# Nanobody side chains at a helical site on holo-[acyl-carrier-protein] synthase

The target is a bacterial holo-[acyl-carrier-protein] synthase, the enzyme that attaches the phosphopantetheine arm to acyl carrier protein.

Target sequence: MVKGVGIDIVSVKRIEKILNTYGYRFIKRILSDSELKELEKKGNTAEFLAGRFAVKEAITKTLDKATPFNQIEIIYNENSKPMVRNFPDIFISISHEKDFAIAVAIRVKI

The binder was a 125-residue nanobody (VHH), numbered here sequentially along its chain.

Starting nanobody: QVQLQESGGGLVQAGGSLRLSCAASGRTYRISSVGWFRQAPGKEREFVAAINWYSGTTKYVDSVKGRFTISRDNSKNTVYLEMNSLKPEDTAVYYCGASTDPDAITDSTADYDYWGQGTQVTVSS

Predicted complex (target, then binder):
Amino acid sequence: MVKGVGIDIVSVKRIEKILNTYGYRFIKRILSDSELKELEKKGNTAEFLAGRFAVKEAITKTLDKATPFNQIEIIYNENSKPMVRNFPDIFISISHEKDFAIAVAIRVKI
Amino acid sequence: QVQLQESGGGLVQAGGSLRLSCAASGRTYRISSVGWFRQAPGKEREFVAAINWYSGTTKYVDSVKGRFTISRDNSKNTVYLEMNSLKPEDTAVYYCGASTDPDAITDSTADYDYWGQGTQVTVSS
């Protein structure tokens, strides 16, 4: 049974403007330590952040109370599917188009 | 820690072209802008060009405008300096620097937090 659904869309250019203003301070508020290490390997900071911002906004819409984004950890299973660490009841998907990232989160009753 | 490594220097005839690369590694998400500087023997290190990492806004010293182009490849964490119509007075060691200050495209060496080792550019007559 679905308990909640969240969706969010994020402009990469909007993220770039925020990064131009706040730089690393913004990144630290959004990403967990493990995600910072992942970013070191991938590059393209604004595109990566747009996806993580979108999915964490979507996740937050399924939660009863706000959780700091840097405490929501996105990981991958053995099939390279994104998951939320310690939230087995939340399923996510992230998609990128050149100028935007979109994400969905579905919370289910277990 | 950000590490910077320059490449692409060498010997070229006057009027020729070179493309310098500045490859960033480590905590590259800390970078807000990258600048190229150069130092000829017996001279102070001087500003050449800078680019804001996110906005793409550029700044050049007047002596290189129209000849040099700075650019960034987001997928490679690399900044380039395309140098055309090279002159003997362009001969120097070229350094890239990275600033973590989000407010700055700056021509001051004091505002850059990380530096590469430099690459020699020699322009012969």

The site was mostly helical, comprising the target's E16, L19, N20, T21, Y22, Y24, I27, L36, L39, E40 and T45, with G23, G43 and N44 in loops. All structures and binding effects described here came from computed models of the complex, with nothing measured. Each mutant was built on, and compared with, the best design up to that point, called the baseline.

## CDR1 and CDR2 against the target helices

The first mutant, Y54L in the binder's CDR2, was predicted to diminish binding greatly. Y54 had rested against the target's E16, L19 and N20, and with leucine the complex could not be modelled reliably. Leucine keeps hydrophobic character but lacks a flat ring and a hydroxyl, either of which may matter on this partly polar surface.

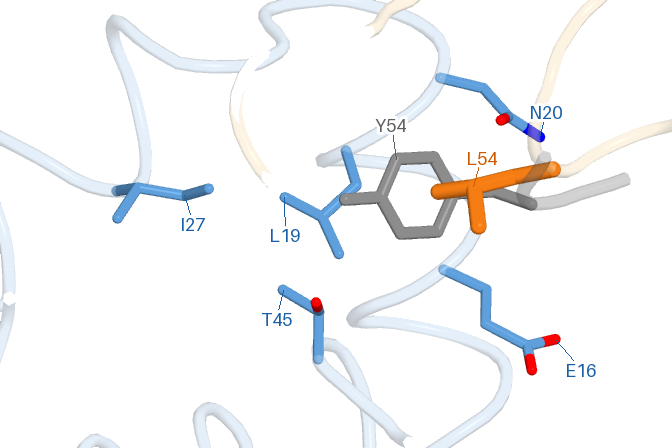
Y54L near target E16, L19 and N20, with the old side chain gray, the new one orange and target residues blue. In every panel, a dashed line is a polar contact in that particular model; the text counts only contacts that most of the models share.

With Y29D in CDR1, predicted binding was much weaker. Y29 had reached across the target's Y24, I27, L36, L39, E40 and T45, whereas the mutant had no dependable placement. A short, charged side chain would probably leave this largely hydrophobic patch uncovered and might repel E40.

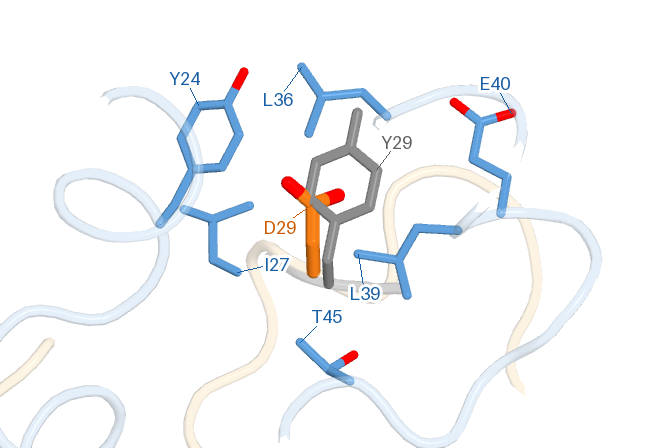
Y29D laid onto the earlier design's pose, with target Y24, I27, L36, L39 and E40.

Combining N52I and Y54K was predicted to be very harmful. The binder's N52 had hydrogen-bonded to the target's N20, next to the Y54 contacts, and the mutant's position was uncertain. Isoleucine's side chain cannot make that bond and lysine lacks the ring, but their separate effects were unknown.

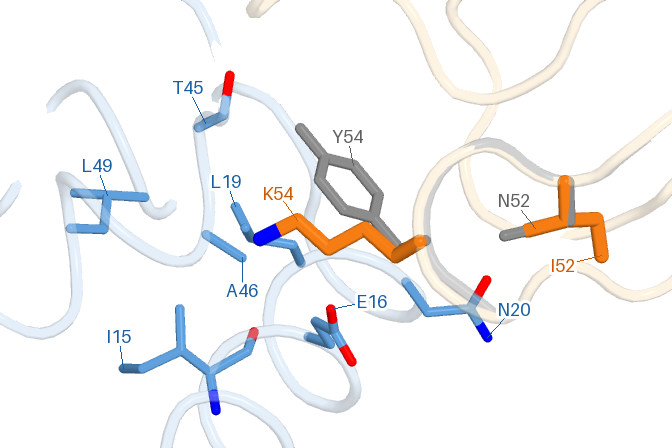
N52I and Y54K laid onto the earlier design's pose, near target E16, L19 and N20.

The modelled interaction got far weaker with Y29I. No trustworthy complex emerged, even though isoleucine is chemically suited to the target's I27, L36 and L39. Hydrophobicity alone was apparently insufficient, perhaps because a short, branched side chain cannot span what tyrosine covered.

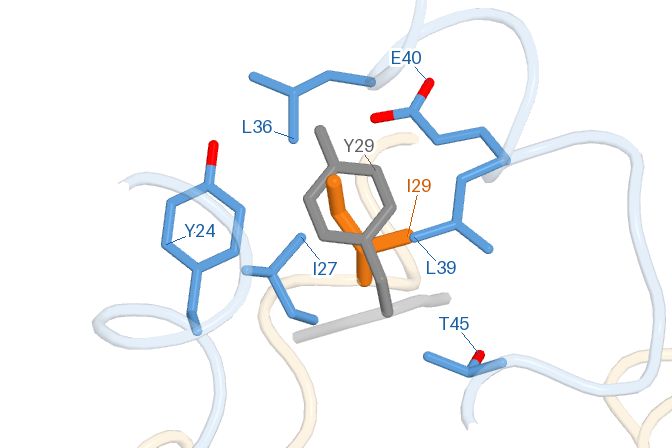
Y29I among target Y24, I27, L36, L39, E40 and T45.

## CDR3 and the rest of the contact surface

In CDR3, P102F was predicted to diminish binding sharply. The binder's proline had sat against the target's T21 and Y22, and the mutant could not be placed with confidence. Phenylalanine may have been too bulky there, or the loop may have missed the rigidity of proline.

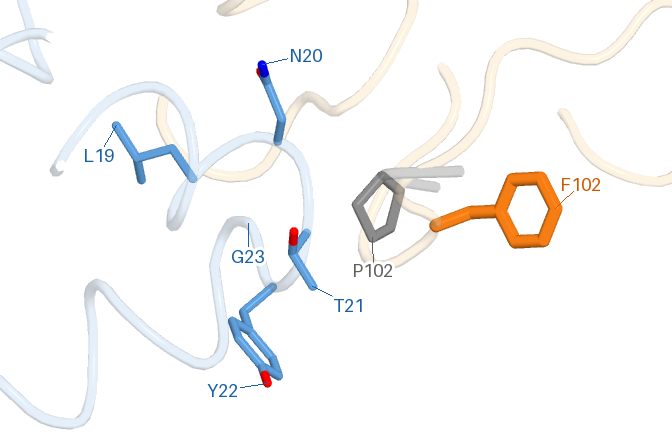
P102F beside target N20, T21, Y22 and G23.

Y54N left predicted binding far weaker. The tyrosine's contacts with the target's E16, L19 and N20 gave way to an ill-defined complex. Asparagine can hydrogen-bond but offers little surface to L19, so polarity alone seemed no better a substitute than leucine's hydrophobicity.

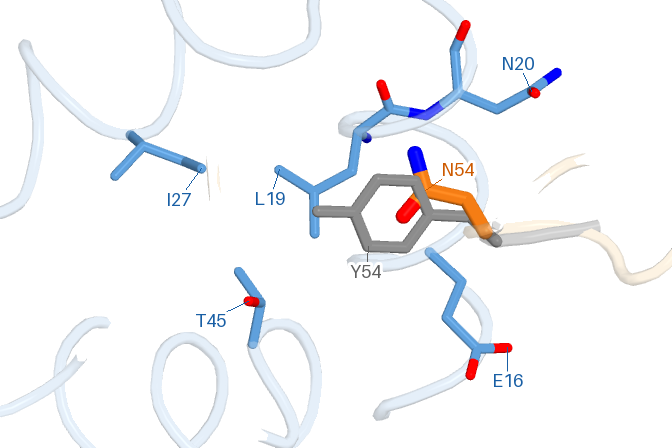
Y54N laid onto the earlier design's pose, near target E16, L19 and N20.

The pair R30W and P102R was predicted to be strongly harmful. The binder's R30 had lain against the target's Y24, and P102 against T21 and Y22, but the mutant yielded no credible arrangement. Either large side chain could have crowded the interface, and neither was tested alone.

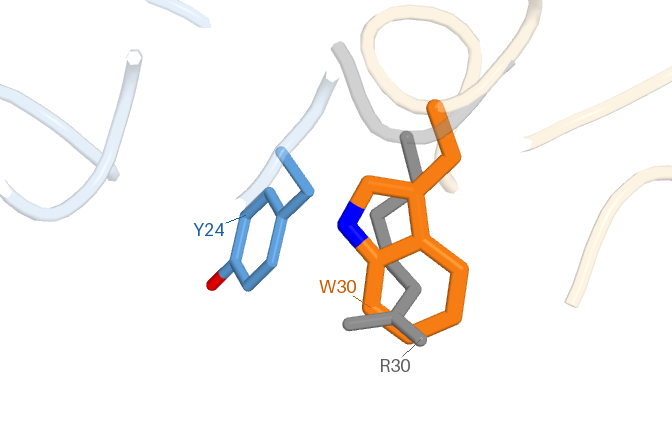
R30W beside target Y24.

For R27F in CDR1, the modelled interaction got much weaker. The binder's R27 had touched the target's E40, and the mutant's binding mode was unresolved. Phenylalanine removed a positive charge beside an acidic residue, a plausible reason for the loss.

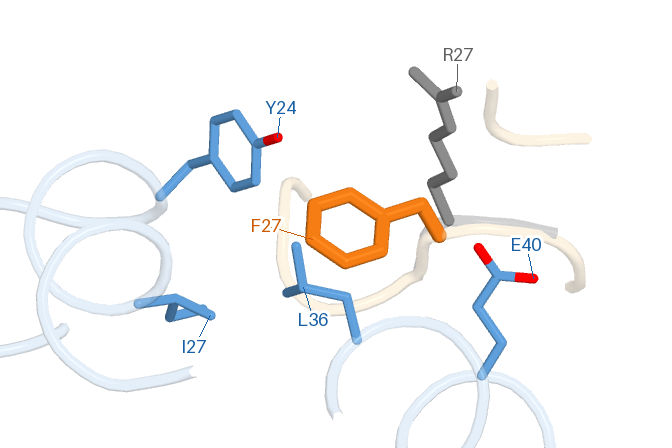
R27F laid onto the earlier design's pose, with target Y24, I27, L36 and E40.

P102L was also predicted to diminish binding severely. Proline's fit against the target's T21 and Y22 was succeeded by an unreliable model. Leucine is nonpolar but extends farther from the backbone, again suggesting limited room or a sensitive loop shape.

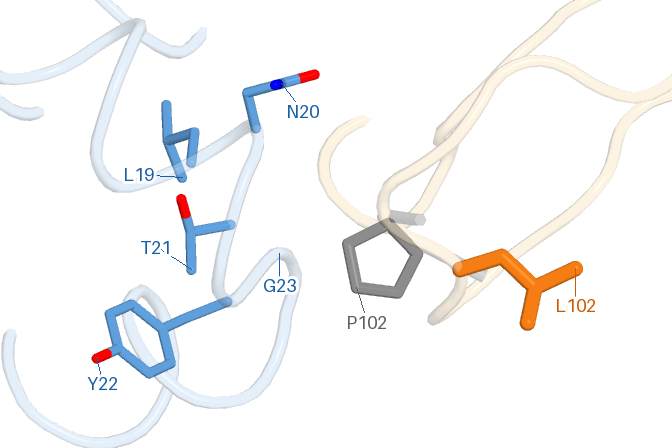
P102L laid onto the earlier design's pose, near target T21, Y22 and G23.

Predicted binding was much weaker with Y29L. As with isoleucine, the nanobody lost its well-defined seat over the target's Y24, I27, L36 and L39. That both aliphatic replacements fared badly suggested a need for the breadth and reach of a ring.

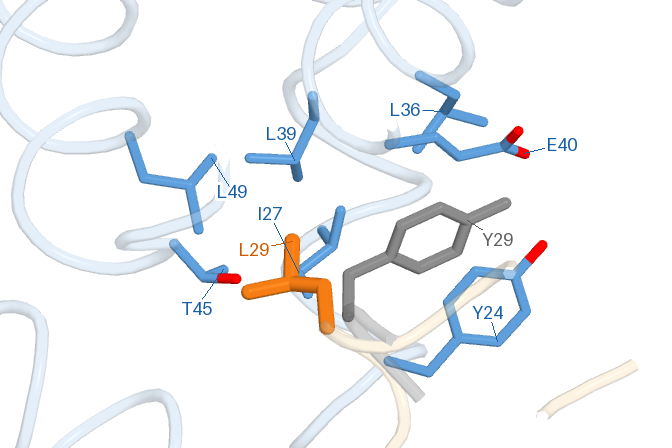
Y29L laid onto the earlier design's pose, among target Y24, I27, L36, L39 and E40.

P102E was predicted to be harmful, though less so than the earlier replacements there. Its placement was again uncertain. A flexible, charged glutamate is probably a poor substitute for proline against the target's T21 and Y22, but the contacts did not explain the smaller penalty. The starting nanobody was still the baseline.

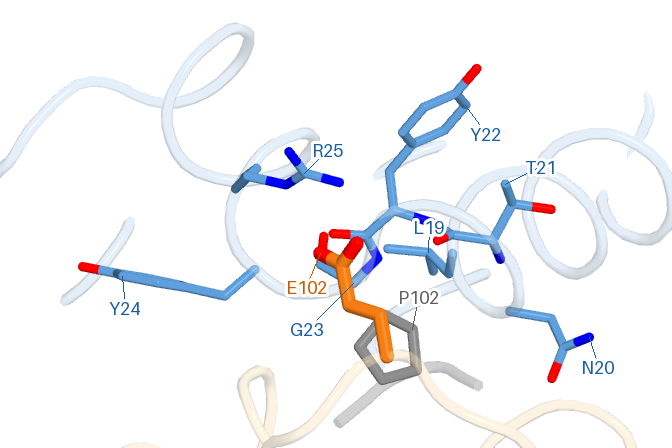
P102E laid onto the earlier design's pose, near target T21, Y22, Y24 and R25.

## Around the target's L19 and N20

S32N in CDR1 was predicted to boost binding. The binder's serine had made no consistent contact, whereas asparagine hydrogen-bonded to the backbone of the target's L19. Its longer side chain presumably put an amide within reach of that backbone. This mutant became the baseline.

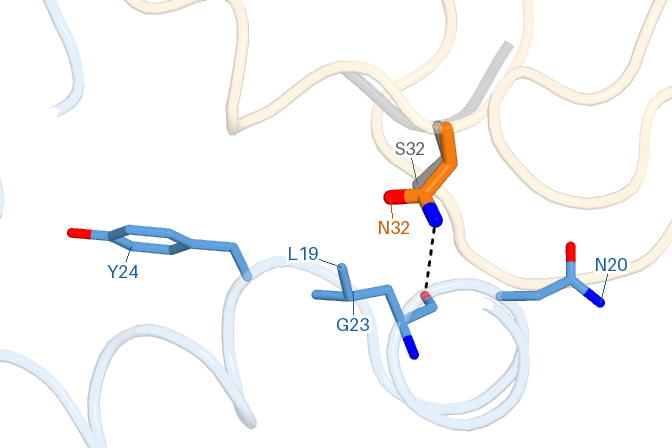
S32N near target L19, N20, G23 and Y24.

Adding N52K made the modelled interaction stronger. The binder's N52 had hydrogen-bonded to the target's N20, yet lysine only grazed that residue in this model, so the contacts did not explain the gain. The replacement was carried forward alongside S32N.

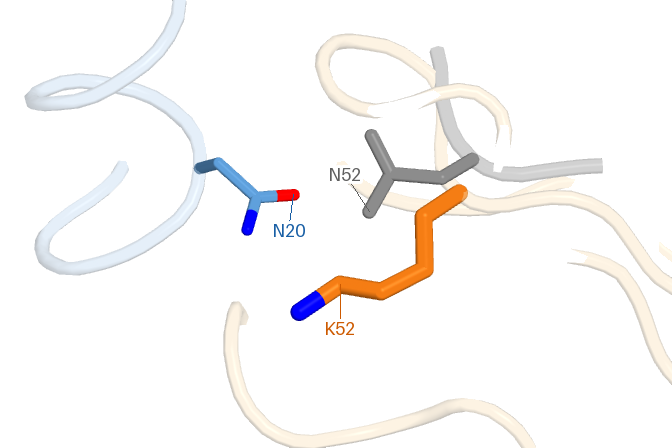
N52K beside target N20.

## The target's Y22 and Y24 and their neighbours

With Y29W, predicted binding was weaker. Tryptophan retained the tyrosine's contacts with the target's Y24, I27, L36, L39 and T45 but lost the one with E40. A ring evidently could hold the nanobody in place here, although the larger indole probably fitted less well. Y29 stayed.

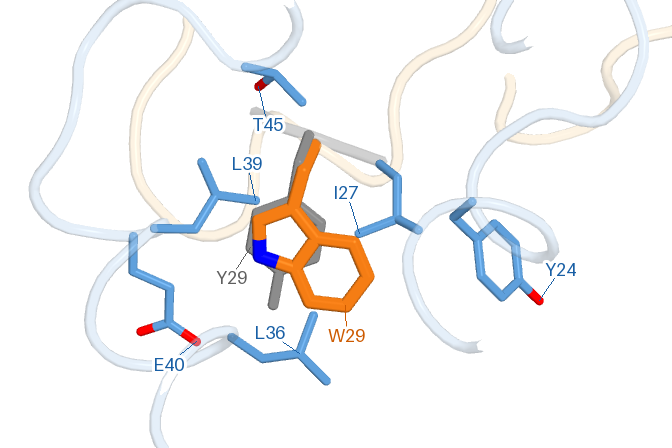
Y29W among target Y24, I27, L36, L39, E40 and T45.

Together, R30Y and P102V were predicted to be helpful. The binder's Y30 met the target's Y24, as arginine had. V102 touched both T21 and Y22, where proline in this baseline had reached only Y22. Meanwhile, the binder's N32 lost its hydrogen bond to the L19 backbone.

A ring may suit Y24, and compact valine may fit where longer side chains did not, but neither replacement could be credited alone. Both joined S32N and N52K in the baseline.

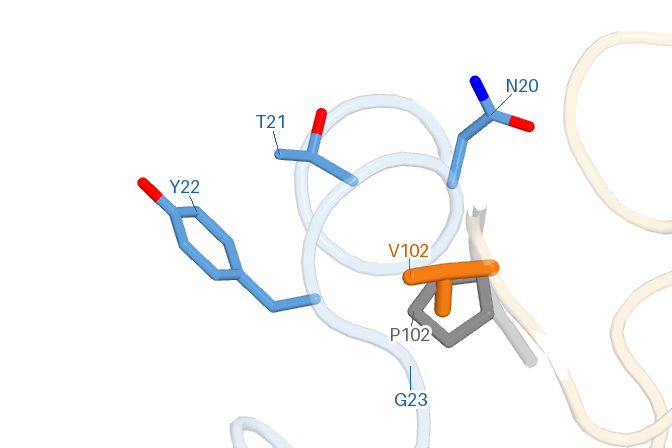
P102V near target N20, T21, Y22 and G23.

Y30F with Y54L was predicted to diminish binding drastically. The binder's Y30 had contacted the target's Y24, and Y54 had covered E16, L19 and N20, but the mutant had no convincing orientation. Leucine was the likelier cause, given its earlier effect alone.

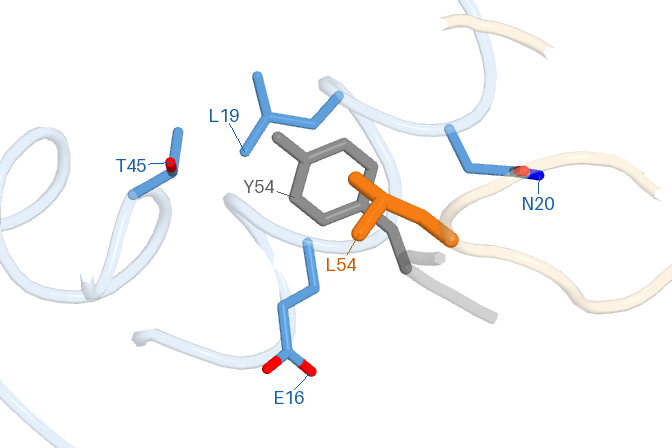
Y54L near target E16, L19, N20 and T45.

Y30F by itself was predicted to be harmless, with binding about unchanged. Phenylalanine kept the contact with the target's Y24, so the hydroxyl appeared dispensable, and the preceding loss pointed more firmly to Y54L. With nothing gained, the baseline kept Y30.

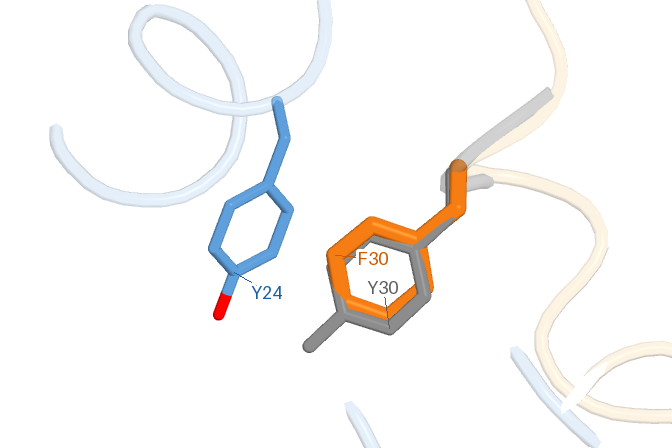
Y30F beside target Y24.

The modelled interaction got far weaker when Y30T was paired with Y54M. Both binder rings were gone, one from the target's Y24 and the other from E16, L19 and N20, and the complex was poorly defined. The loss matched earlier results at position 54, though threonine may also have contributed.

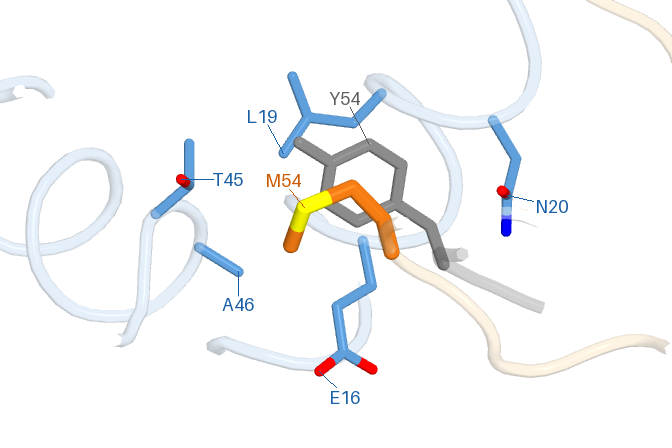
Y54M near target E16, L19, N20, T45 and A46.

For Y29W with Y54W, predicted binding was much weaker, although the nanobody still docked. W29 touched the same target residues as Y29 in this baseline: Y24, I27, L36, L39 and E40. W54 kept E16, L19 and N20 and added T45, while the binder's N77 gained a hydrogen bond to the backbone of the target's G43.

The extra contacts did not explain the decline, though two bulky indoles may have strained the fit. Y29W had already been unfavourable in an earlier baseline, and the share due to Y54W was unknown.

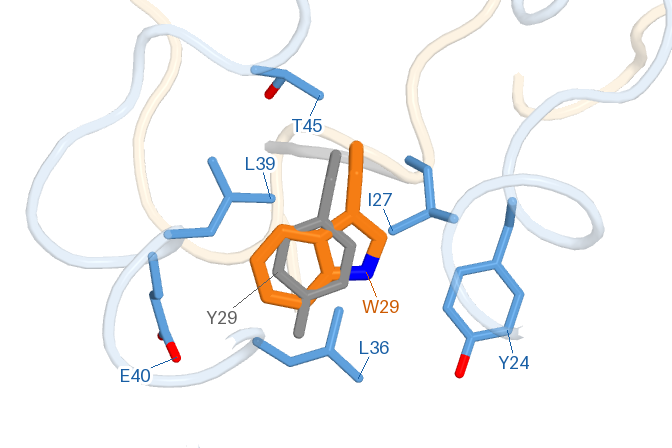
Y29W with target Y24, I27, L36, L39, E40 and T45.

## The interface as a whole

The best design carried R30Y, S32N, N52K and P102V. Its predicted binding was far stronger than that of the starting nanobody, with moderate confidence in the interface. In its model, the binder's R27 formed a salt bridge with the target's E40, and K52 hydrogen-bonded to N20.

Final nanobody: QVQLQESGGGLVQAGGSLRLSCAASGRTYYINSVGWFRQAPGKEREFVAAIKWYSGTTKYVDSVKGRFTISRDNSKNTVYLEMNSLKPEDTAVYYCGASTDVDAITDSTADYDYWGQGTQVTVSS

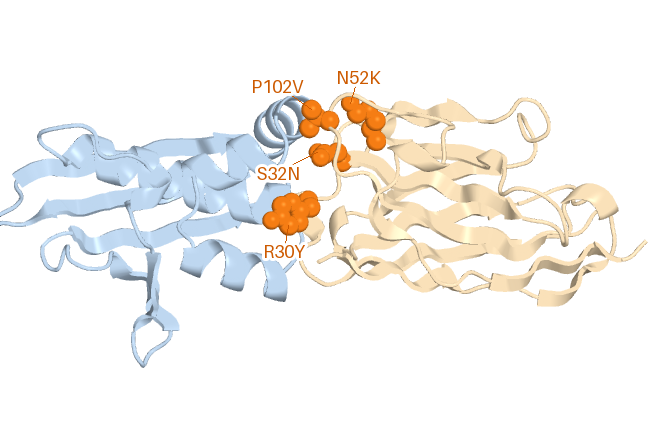
The whole final complex, with the target pale blue, the binder pale orange and side chains that differ from the start as orange spheres.

Above all, the predictions favored tyrosine at binder positions 29 and 54. Y29 covered the target's hydrophobic patch of Y24, I27, L36 and L39, and Y54 lay across E16, L19 and N20. Every mutant that altered either was predicted to bind more weakly, including those with tryptophan.

Around these, the predictions favored arginine at binder position 27, facing the target's E40, and lysine at 52, near N20. Asparagine was preferred to serine at 32, although its backbone hydrogen bond did not persist. Tyrosine and phenylalanine served about equally at 30 against the target's Y24, and compact proline or valine suited 102 against T21 and Y22. Support for the ring at 30 and the valine at 102 over the original residues came only from their combination.

The models argued against aliphatic or small polar side chains at binder positions 29 and 54, against trading the charge at 27 for phenylalanine, and against long or bulky side chains at 102.